A binder at this site on ribonuclease P protein component 4 faced a surface of mixed chemistry. Aromatic and aliphatic side chains lay among lysines and arginines, spread across helices, strands and loops. The problem was to cover the greasy parts without leaving charged groups or backbone stripped of water and short of a partner.

Target sequence: MSRIARKQQKNLIQAIAIQRMWRLFELAKSEYAEHPDRSERYVQLIRNISMRNRMSIPREIKNRICKHCYAFLVPGNNARYRLKDGYIVVSCQRCGKEMRYPYKKLK

Starting nanobody (VHH) sequence: QLQLVESGGGLVQAGGSMRLSCAASGTIIDYLMGWHRQAPGKQRELVAKIIDGSTEYDDSVKGRFTISRDNTKNTVYLQMNSLKVEDTAVYYCAALDLDRLRYSYWGQGTQVTVSS

Backbone model:
């Protein structure tokens, strides 16, 4: 296999992995209300894809996963979101830990 | 995409009250919703925010303004009491995307004019 063909195959594998993580993320959001156990499974699958392919989870998806217990964070349900001094402070109700995210001011 | 439409603005005398509404085209549960305002010649400023059971207000409106929401109607409200001439501005509804942690959707605005 030529060097060009190997690079093209690697790029395709990475693109498929990212697409799968996004599909699983959308499923976790849409199914949480009726099937929260499935949302937890989808998060586990996202993490497995990330580890198998040695790829970072997209930041938008990472922001909805507890960094401590890996719960799928649902605002107002299993997670409390507060604004404090230029940060969004997220409290995970499953493990009790907090995460702080800086945010850009309105523009 | 989420569309936001403000209504309820108009002319009101100082000391009066007014209620603004922001109708969203879809579910707002996963958004931090806020009201911002822009007076002539000034920068747009945050007035009030609501995320589920938590609210925050700019110091200039605390005790006078109340933000609330109705998730079944996908609508956010701003009740404005004890209005001052300084509250004159275009009021904008905004949604902060909790996945991206930045404001992604804005309404077109509704004019509020407070006369003395």
């Amino acid at each position: 296999m030529s060097r060009i063909a190997r690079k093209q195959q690697k790029n395709l594998i990475q693109a498929i992995a990212i697409q799968r993580m996004w599909r699983l993320f959308e499923l976790a959001k849409s199914e949480y209300a009726e099937h929260p156990d499935r949302s937890e499974r989808y998060v586990q699958l996202i993490r497995n894809i990330s580890m198998r392919n040695r790829m970072s989870i997209p930041r938008e998806i990472k922001n909805r996963i507890c960094k401590h217990c890996y719960a799928f964070l649902v605002p107002g349900n299993n997670a409390r979101y507060r604004l404090k001094d230029g940060y969004i402070v997220v409290s995970c109700q499953r493990c009790g830990k907090e995460m702080r995210y800086p945010y850009k001011k309105l523009k | 995409q989420l569309q936001l439409v403000e209504s309820g603005g108009g002319l009101v005398q100082a000391g009066g009250s007014m209620r603004l509404s922001c109708a969203a085209s879809g579910t707002i549960i996963d958004y931090l919703m806020g009201w911002h305002r822009q007076a002539p010649g000034k920068q747009r400023e945050l007035v009030a925010k609501i995320i589920d059971g938590s609210t925050e207000y700019d110091d200039s409106v605390k005790g006078r303004f109340t933000i609330s929401r109705d998730n079944t109607k996908n609508t956010v409200y701003l009740q404005m009491n004890s209005l001052k001439v300084e509250d004159t501005a275009v009021y904008y509804c905004a949604a902060l995307d909790l996945d991206r942690l930045r404001y992604s959707y804005w309404g077109q605005g509704t004019q509020v004019t407070v006369s003395s």

All structures and changes in binding described here were predicted by computation, and none was measured. Residues are numbered sequentially along each chain, not by an antibody scheme.

## Round 1: positions 96 and 100

Leu96→Glu and Arg100→Phe were made together in the binder's CDR3. Leu96 had rested against target Ile88, while Arg100 only grazed target Glu60. The variant was predicted to bind about as tightly as the starting design, which remained the current lead.

Glu96 now lay against target Leu106, and Phe100 took over Ile88. The binder shifted, gaining contacts with target Pro75 and Tyr81 but losing those with Asn63 and a salt bridge to Arg64. The gains and losses probably offset each other.

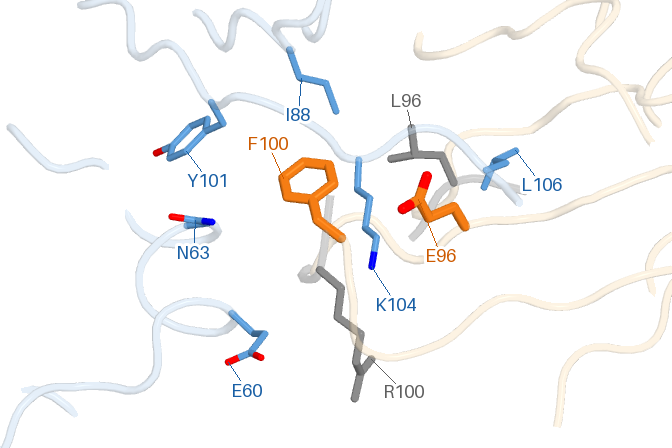
Arg100→Phe and Leu96→Glu, with old side chains in gray, new ones in orange and target residues, including Glu60, Ile88 and Leu106, in blue. In every panel, a dashed line is a polar contact in that particular model; a bond that most other predictions lack is treated as absent in the text.

## Round 2: position 98

The replacement Leu98→Thr altered a CDR3 residue that lay on target Pro75 and Tyr81. Predicted binding was essentially unchanged, and leucine stayed. Threonine reached the same partners, suggesting that a smaller side chain could serve here. Elsewhere, binder Arg102 came near the like charge of target Arg59.

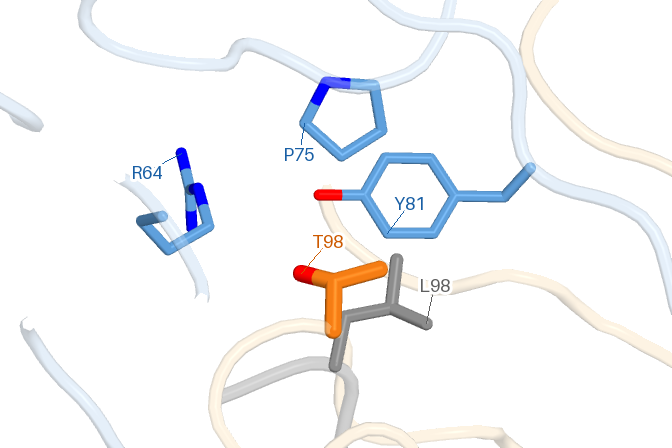
Leu98→Thr beside target Arg64, Pro75 and Tyr81.

## Round 3: positions 51 and 99

Ile51→Val in CDR2 was paired with Asp99→Trp in CDR3. Ile51 had touched target Tyr81. Asp99 had contacted target Phe25, formed salt bridges with Lys29 and Arg64, and made a backbone hydrogen bond to Asn63. This design was predicted to bind more tightly and became the current lead.

Val51 nestled against target Tyr81, Arg82 and Leu83, while Trp99 leaned on Arg64. Binder Asp52 and Ser54 gained hydrogen bonds to the backbone of target Tyr81 and Leu83, respectively. Closer seating of CDR2 along this strand may have outweighed the lost salt bridges, though neither replacement could be credited alone.

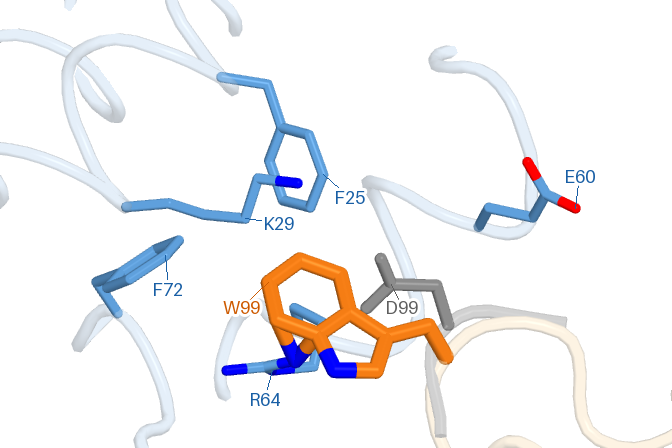
Asp99→Trp among target Phe25, Lys29, Glu60, Arg64 and Phe72.

## Round 4: positions 51 and 101

This round combined Val51→Tyr with Leu101→Tyr. Val51 had sat against target Tyr81, Arg82 and Leu83, and Leu101, in CDR3, against target Tyr101. The pair was predicted to bind far more weakly and was dropped. No reliable bound arrangement emerged, so new contacts could not be assigned. A ring at position 51 might have crowded the strand, but either change could have been responsible.

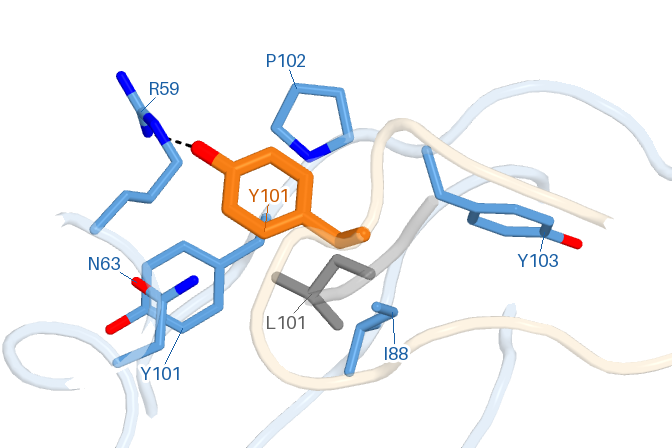
Leu101→Tyr near target Asn63, Ile88 and Tyr101.

## Round 5: positions 52 and 54

CDR2 received Asp52→Leu and Ser54→Arg. Asp52 had touched target Arg80 and Tyr81 and hydrogen-bonded to the latter's backbone. Ser54 had touched target Arg82 and bonded to the backbone of Leu83. Predicted binding was much weaker, so the current lead stood.

The variant could not be placed on the target with confidence. Leucine's side chain cannot form hydrogen bonds, and arginine would bring positive charge to an already basic strand, so both were plausible causes.

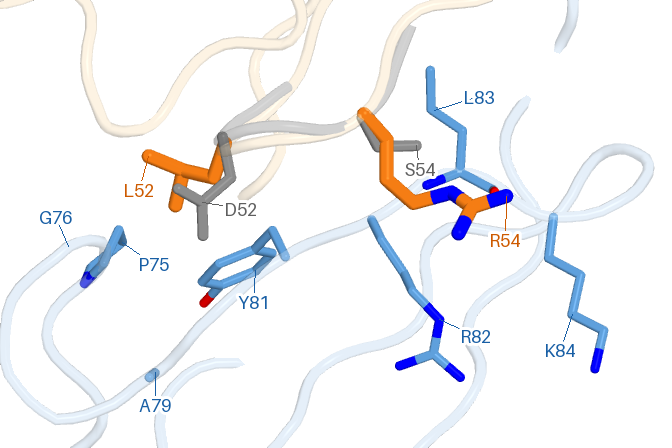
Asp52→Leu and Ser54→Arg laid onto the earlier design's pose, alongside target Tyr81, Arg82 and Leu83.

## Round 6: position 104

Ser104→Asp changed a CDR3 residue that had no consistent contact with the target. The variant was predicted to bind neither more tightly nor more weakly, and it was not kept. Aspartate also found no lasting partner, which probably explained why the added charge made little difference.

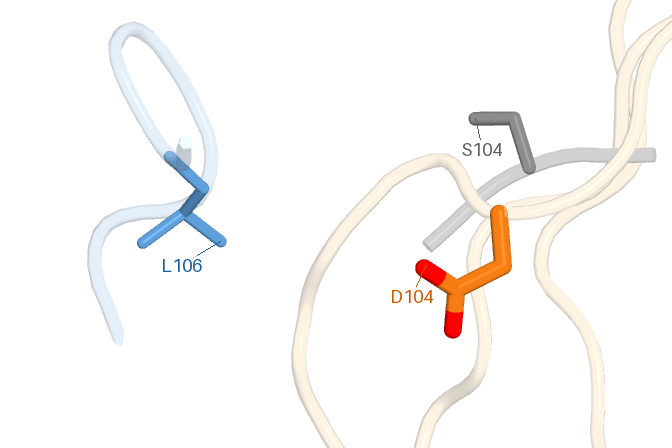
Ser104→Asp shown with target Leu106.

## Round 7: positions 51 and 101

Val51→Glu and Leu101→Phe replaced the valine lying along target Tyr81 to Leu83 and the leucine touching target Tyr101. The resulting nanobody was predicted to bind much more weakly and was set aside. Its placement was too uncertain to reveal contacts. Burying a carboxylate against the strand could have been costly, although the effect of the bulkier residue at 101 could not be separated out.

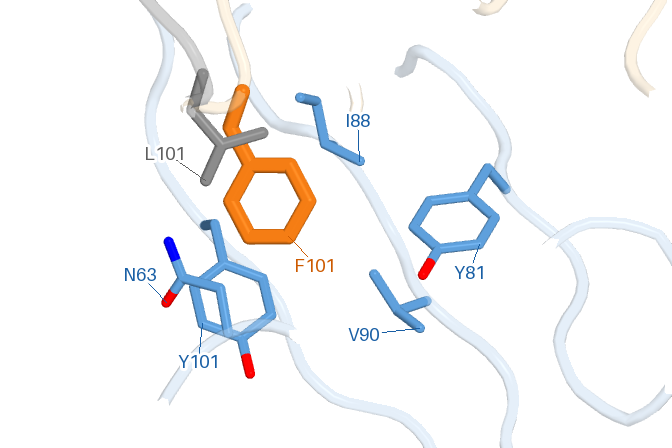
Leu101→Phe with target Asn63, Ile88 and Tyr101.

## Round 8: positions 103 and 104

Tyr103→Asp and Ser104→Asp were introduced side by side in CDR3. In the current lead, neither old residue touched the target consistently. The double replacement was predicted to bind far more tightly, and both changes were carried forward.

Asp103 remained without a steady partner, but Asp104 lay against target Lys105 and formed a salt bridge with it. More of the target's C-terminal tail was engaged: binder Leu46 met Lys107, binder Ala94 met Leu106, and binder Lys49 hydrogen-bonded to the Leu106 backbone. Binder Leu32 lost contact with target Ile88.

Since Ser104→Asp alone had been neutral, the change at 103 was evidently needed, either by itself or in combination. Removing the ring or adding further negative charge may have let the lysine-rich tail settle against the binder.

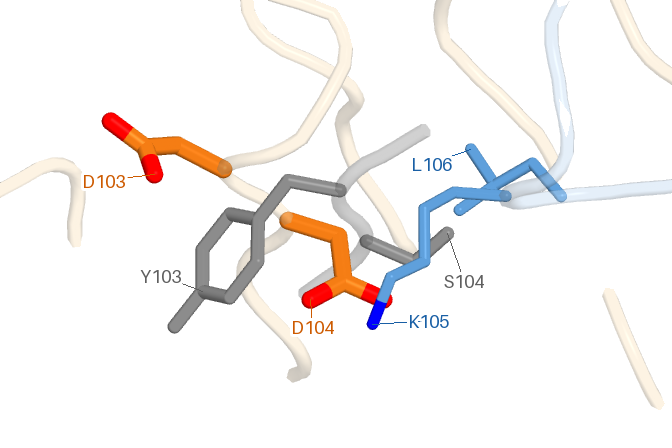
Ser104→Asp and Tyr103→Asp with target Lys105 and Leu106.

## Round 9: position 54

Ser54→Asp altered the CDR2 residue that touched target Arg82 and hydrogen-bonded to the Leu83 backbone. The prediction showed no appreciable change in binding, and serine was retained. Aspartate preserved both interactions without forming a salt bridge, so a small polar residue seemed sufficient, charged or not.

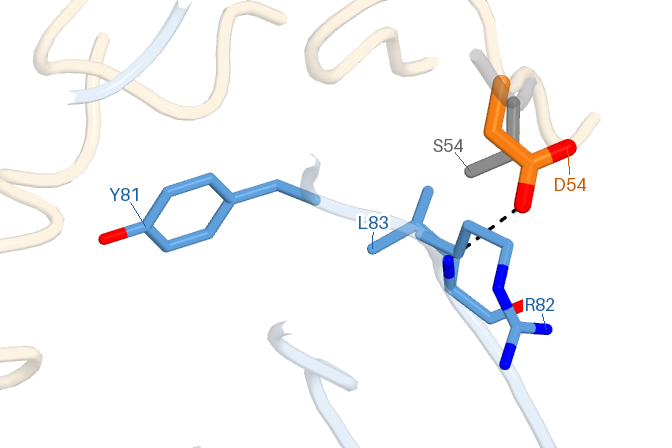
Ser54→Asp next to target Tyr81, Arg82 and Leu83.

## Round 10: positions 32 and 102

Leu32→Phe in CDR1 came with Arg102→Glu in CDR3. Leu32 had contacted target Leu83 and Tyr103, and Arg102 had formed a salt bridge with target Glu60. Much weaker binding was predicted, and neither replacement was adopted.

There was no dependable model of this complex. Reversing the charge could have repelled Glu60, and phenylalanine could have been too large for leucine's space, but their shares of the loss remained unknown.

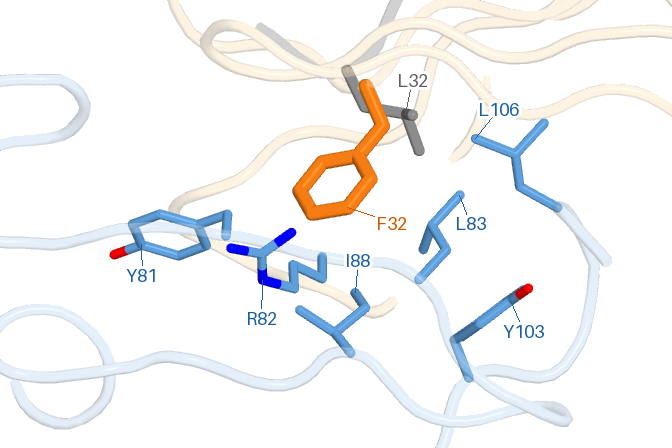
Leu32→Phe amid target Tyr81, Leu83, Ile88 and Tyr103.

## Round 11: position 51

Val51→Met was made alone, at the CDR2 contact with target Tyr81, Arg82 and Leu83. The variant was predicted to bind far more weakly, so valine stayed.

Methionine kept Tyr81 and Leu83 but lost Arg82, and the binder moved. CDR3 picked up contacts with target Glu60, Asn63 and Ile88, while interactions with target Tyr103, Lys107 and the Leu106 backbone were lost. The longer side chain probably disturbed the seating of CDR2, with effects reaching as far as the tail.

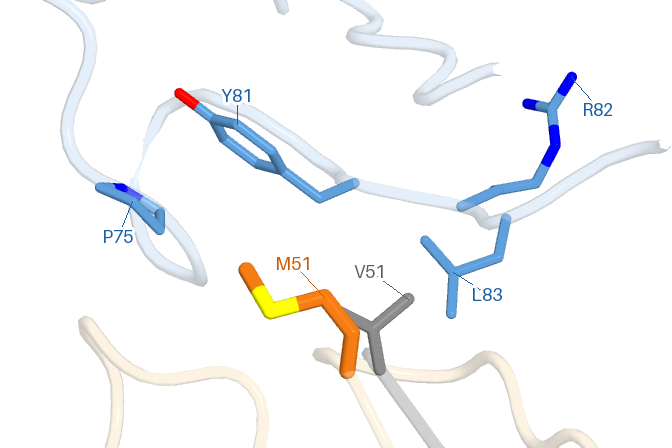
Val51→Met with target Pro75, Tyr81, Arg82 and Leu83.

## Round 12: positions 56 and 99

The replacements were Glu56→Tyr in CDR2 and Trp99→Asp in CDR3. Glu56 had rested on target Leu83, and Trp99 by now spread over target Phe25, Lys29, Arg64, Phe72, Val74 and Pro75. With both changes, the binder was predicted to bind much more weakly, and the current lead was kept.

Tyr56 scarcely reached Leu83. Asp99 recovered its original interactions, including the salt bridges to Lys29 and Arg64. Along the tail, a backbone hydrogen bond to target Lys104 appeared, but contacts with Lys105, Leu106 and Lys107 were lost. That loosening may have mattered most, though it could not be traced to one replacement.

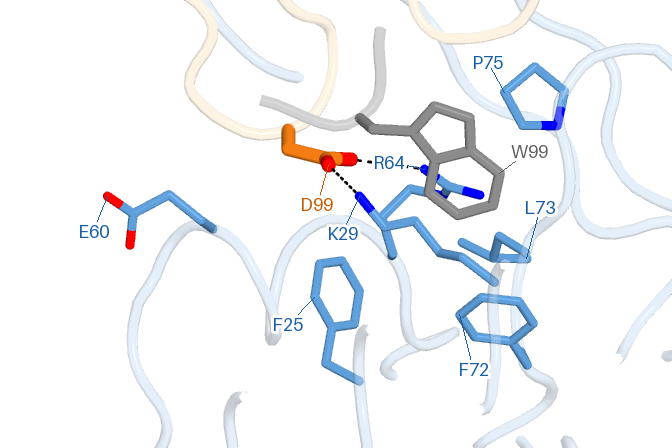
Trp99→Asp among target Phe25, Lys29, Arg64, Phe72 and Pro75.

## Round 13: position 56

Glu56→Lys reversed the charge of the CDR2 residue lying on target Leu83. Binding was predicted to stay about the same, and glutamate remained. Lysine made the same contact, which suggested that the flexible carbon chain mattered more than the charge at its tip.

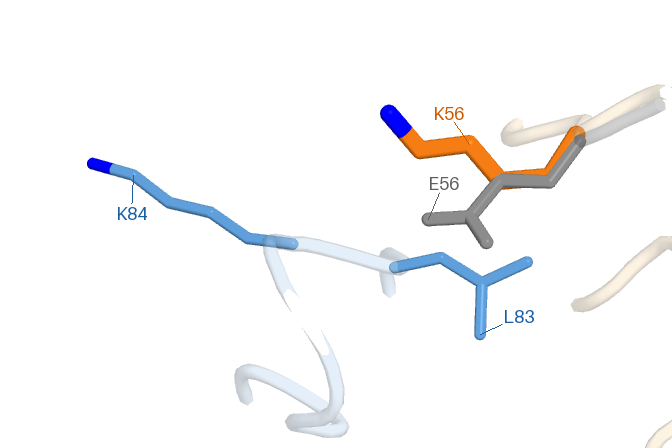
Glu56→Lys beside target Leu83 and Lys84.

## Round 14: position 99

Trp99→Ser replaced the CDR3 ring that touched target Phe25, Lys29, Arg64, Phe72, Val74 and Pro75. The serine variant was predicted to bind more tightly and took over as the current lead.

Ser99 contacted target Phe25 and Glu60 and hydrogen-bonded to Arg64. A small, neutral, polar group may have suited this partly charged patch better than a bulky ring did, despite covering less of it. This also cast doubt on tryptophan's bulk as the source of the gain in round 3.

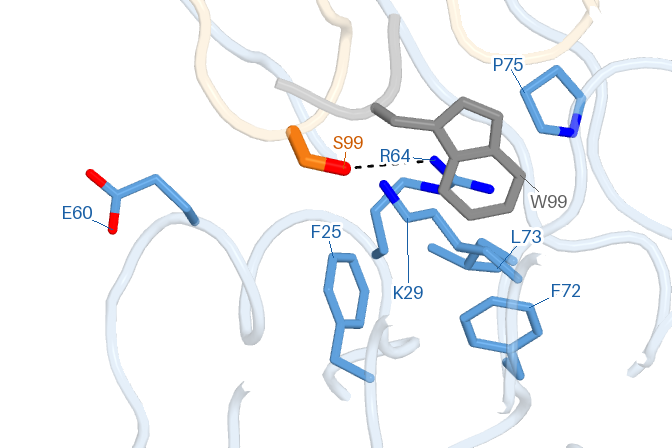
Trp99→Ser with target Phe25, Lys29, Glu60 and Arg64.

## Round 15: position 52

Asp52→Glu lengthened a CDR2 side chain by one methylene group. Asp52 had hydrogen-bonded to the backbone of target Gly76 and Tyr81 and lain against Arg80 and Tyr81. The variant was predicted to bind far more weakly and was discarded.

Glu52 kept the bond to Tyr81 but merely touched Gly76, and its packing against Arg80 and Tyr81 disappeared. Binder Ser99 also left target Phe25, and binder Asp97 approached the like charge of target Glu60. With charge unchanged, the likely issue was reach: aspartate appeared to fit the spacing of these backbone groups.

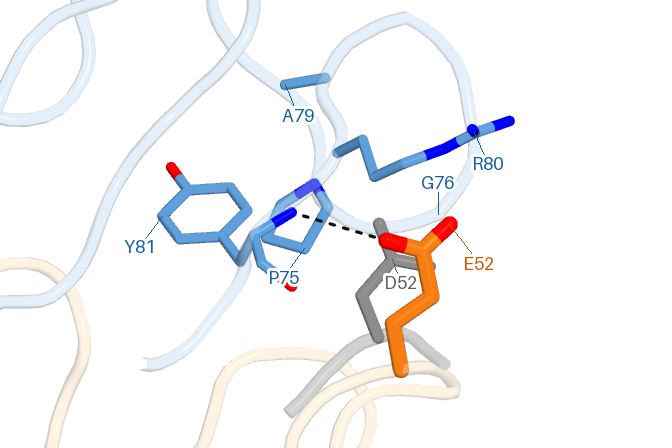
Asp52→Glu near target Gly76, Arg80 and Tyr81.

## Round 16: positions 32 and 98

Leu32→Phe in CDR1 was combined with Leu98→Phe in CDR3. Leu32 had touched target Leu83 and Tyr103, and Leu98 had touched target Pro75 and Tyr81. This pair was predicted to bind much more weakly, and both leucines were retained.

Phe98 kept the same partners, but Phe32 moved to target Tyr81 and the binder shifted. New CDR3 contacts with target Asn63 and Ile88 came with the loss of binder Asp30's salt bridge to target Arg64 and of contacts with target Arg82 and Leu106. Phe32 was the likelier cause, having also featured in round 10, but it was never tested alone.

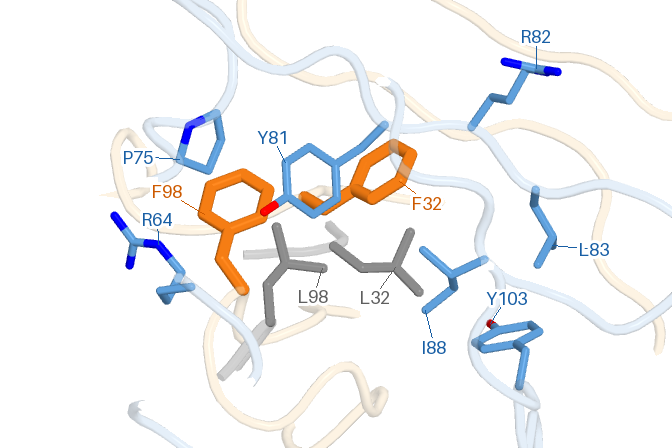
Leu98→Phe and Leu32→Phe with target Pro75, Tyr81, Leu83 and Tyr103.

## The resulting design

The best design was the one from round 14, which differed from the start by Ile51→Val, Asp99→Ser, Tyr103→Asp and Ser104→Asp. It was predicted to bind far more tightly than the starting nanobody, and its interface was modelled with confidence.

Final sequence: QLQLVESGGGLVQAGGSMRLSCAASGTIIDYLMGWHRQAPGKQRELVAKIVDGSTEYDDSVKGRFTISRDNTKNTVYLQMNSLKVEDTAVYYCAALDLSRLRDDYWGQGTQVTVSS

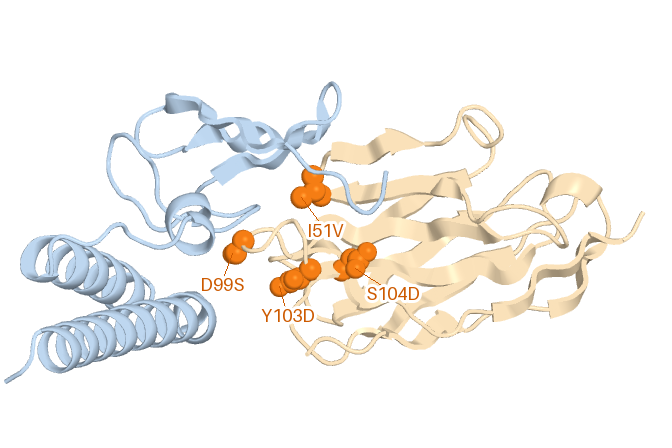
The whole final complex, with the target in pale blue, the binder in pale orange and the side chains that differ from the start as orange spheres.

## What the predictions favored

The predictions favored a close fit between CDR2 and the target strand from Arg80 to Leu83. On the binder, this meant a compact valine at 51, aspartate at 52 for hydrogen bonds to the target backbone, and a small polar residue at 54. Position 56 accepted a flexible side chain of either charge. Nearby, binder Leu32 covered target Leu83 and Tyr103, and leucine or threonine at 98 covered target Pro75 and Tyr81.

At the target's helices, serine was preferred to tryptophan at binder position 99, alongside a salt bridge from binder Asp30 to target Arg64. The basic tail was best matched by aspartates at binder positions 103 and 104 together. Target Leu106 was then surrounded by binder His36, Lys49, Ala94, Leu96 and Trp106, and binder Leu46 met target Lys107, so the framework carried part of the interface.

The clearest changes to avoid were longer side chains at 51 and 52, where methionine and glutamate, respectively, each sharply weakened predicted binding. Aromatic residues at 32, 56 or 101, arginine at 54 and glutamate at 102 were also suspect, though only from paired replacements. Overall, the predictions favored side chains of modest size that let the binder hold the strand and the tail at once.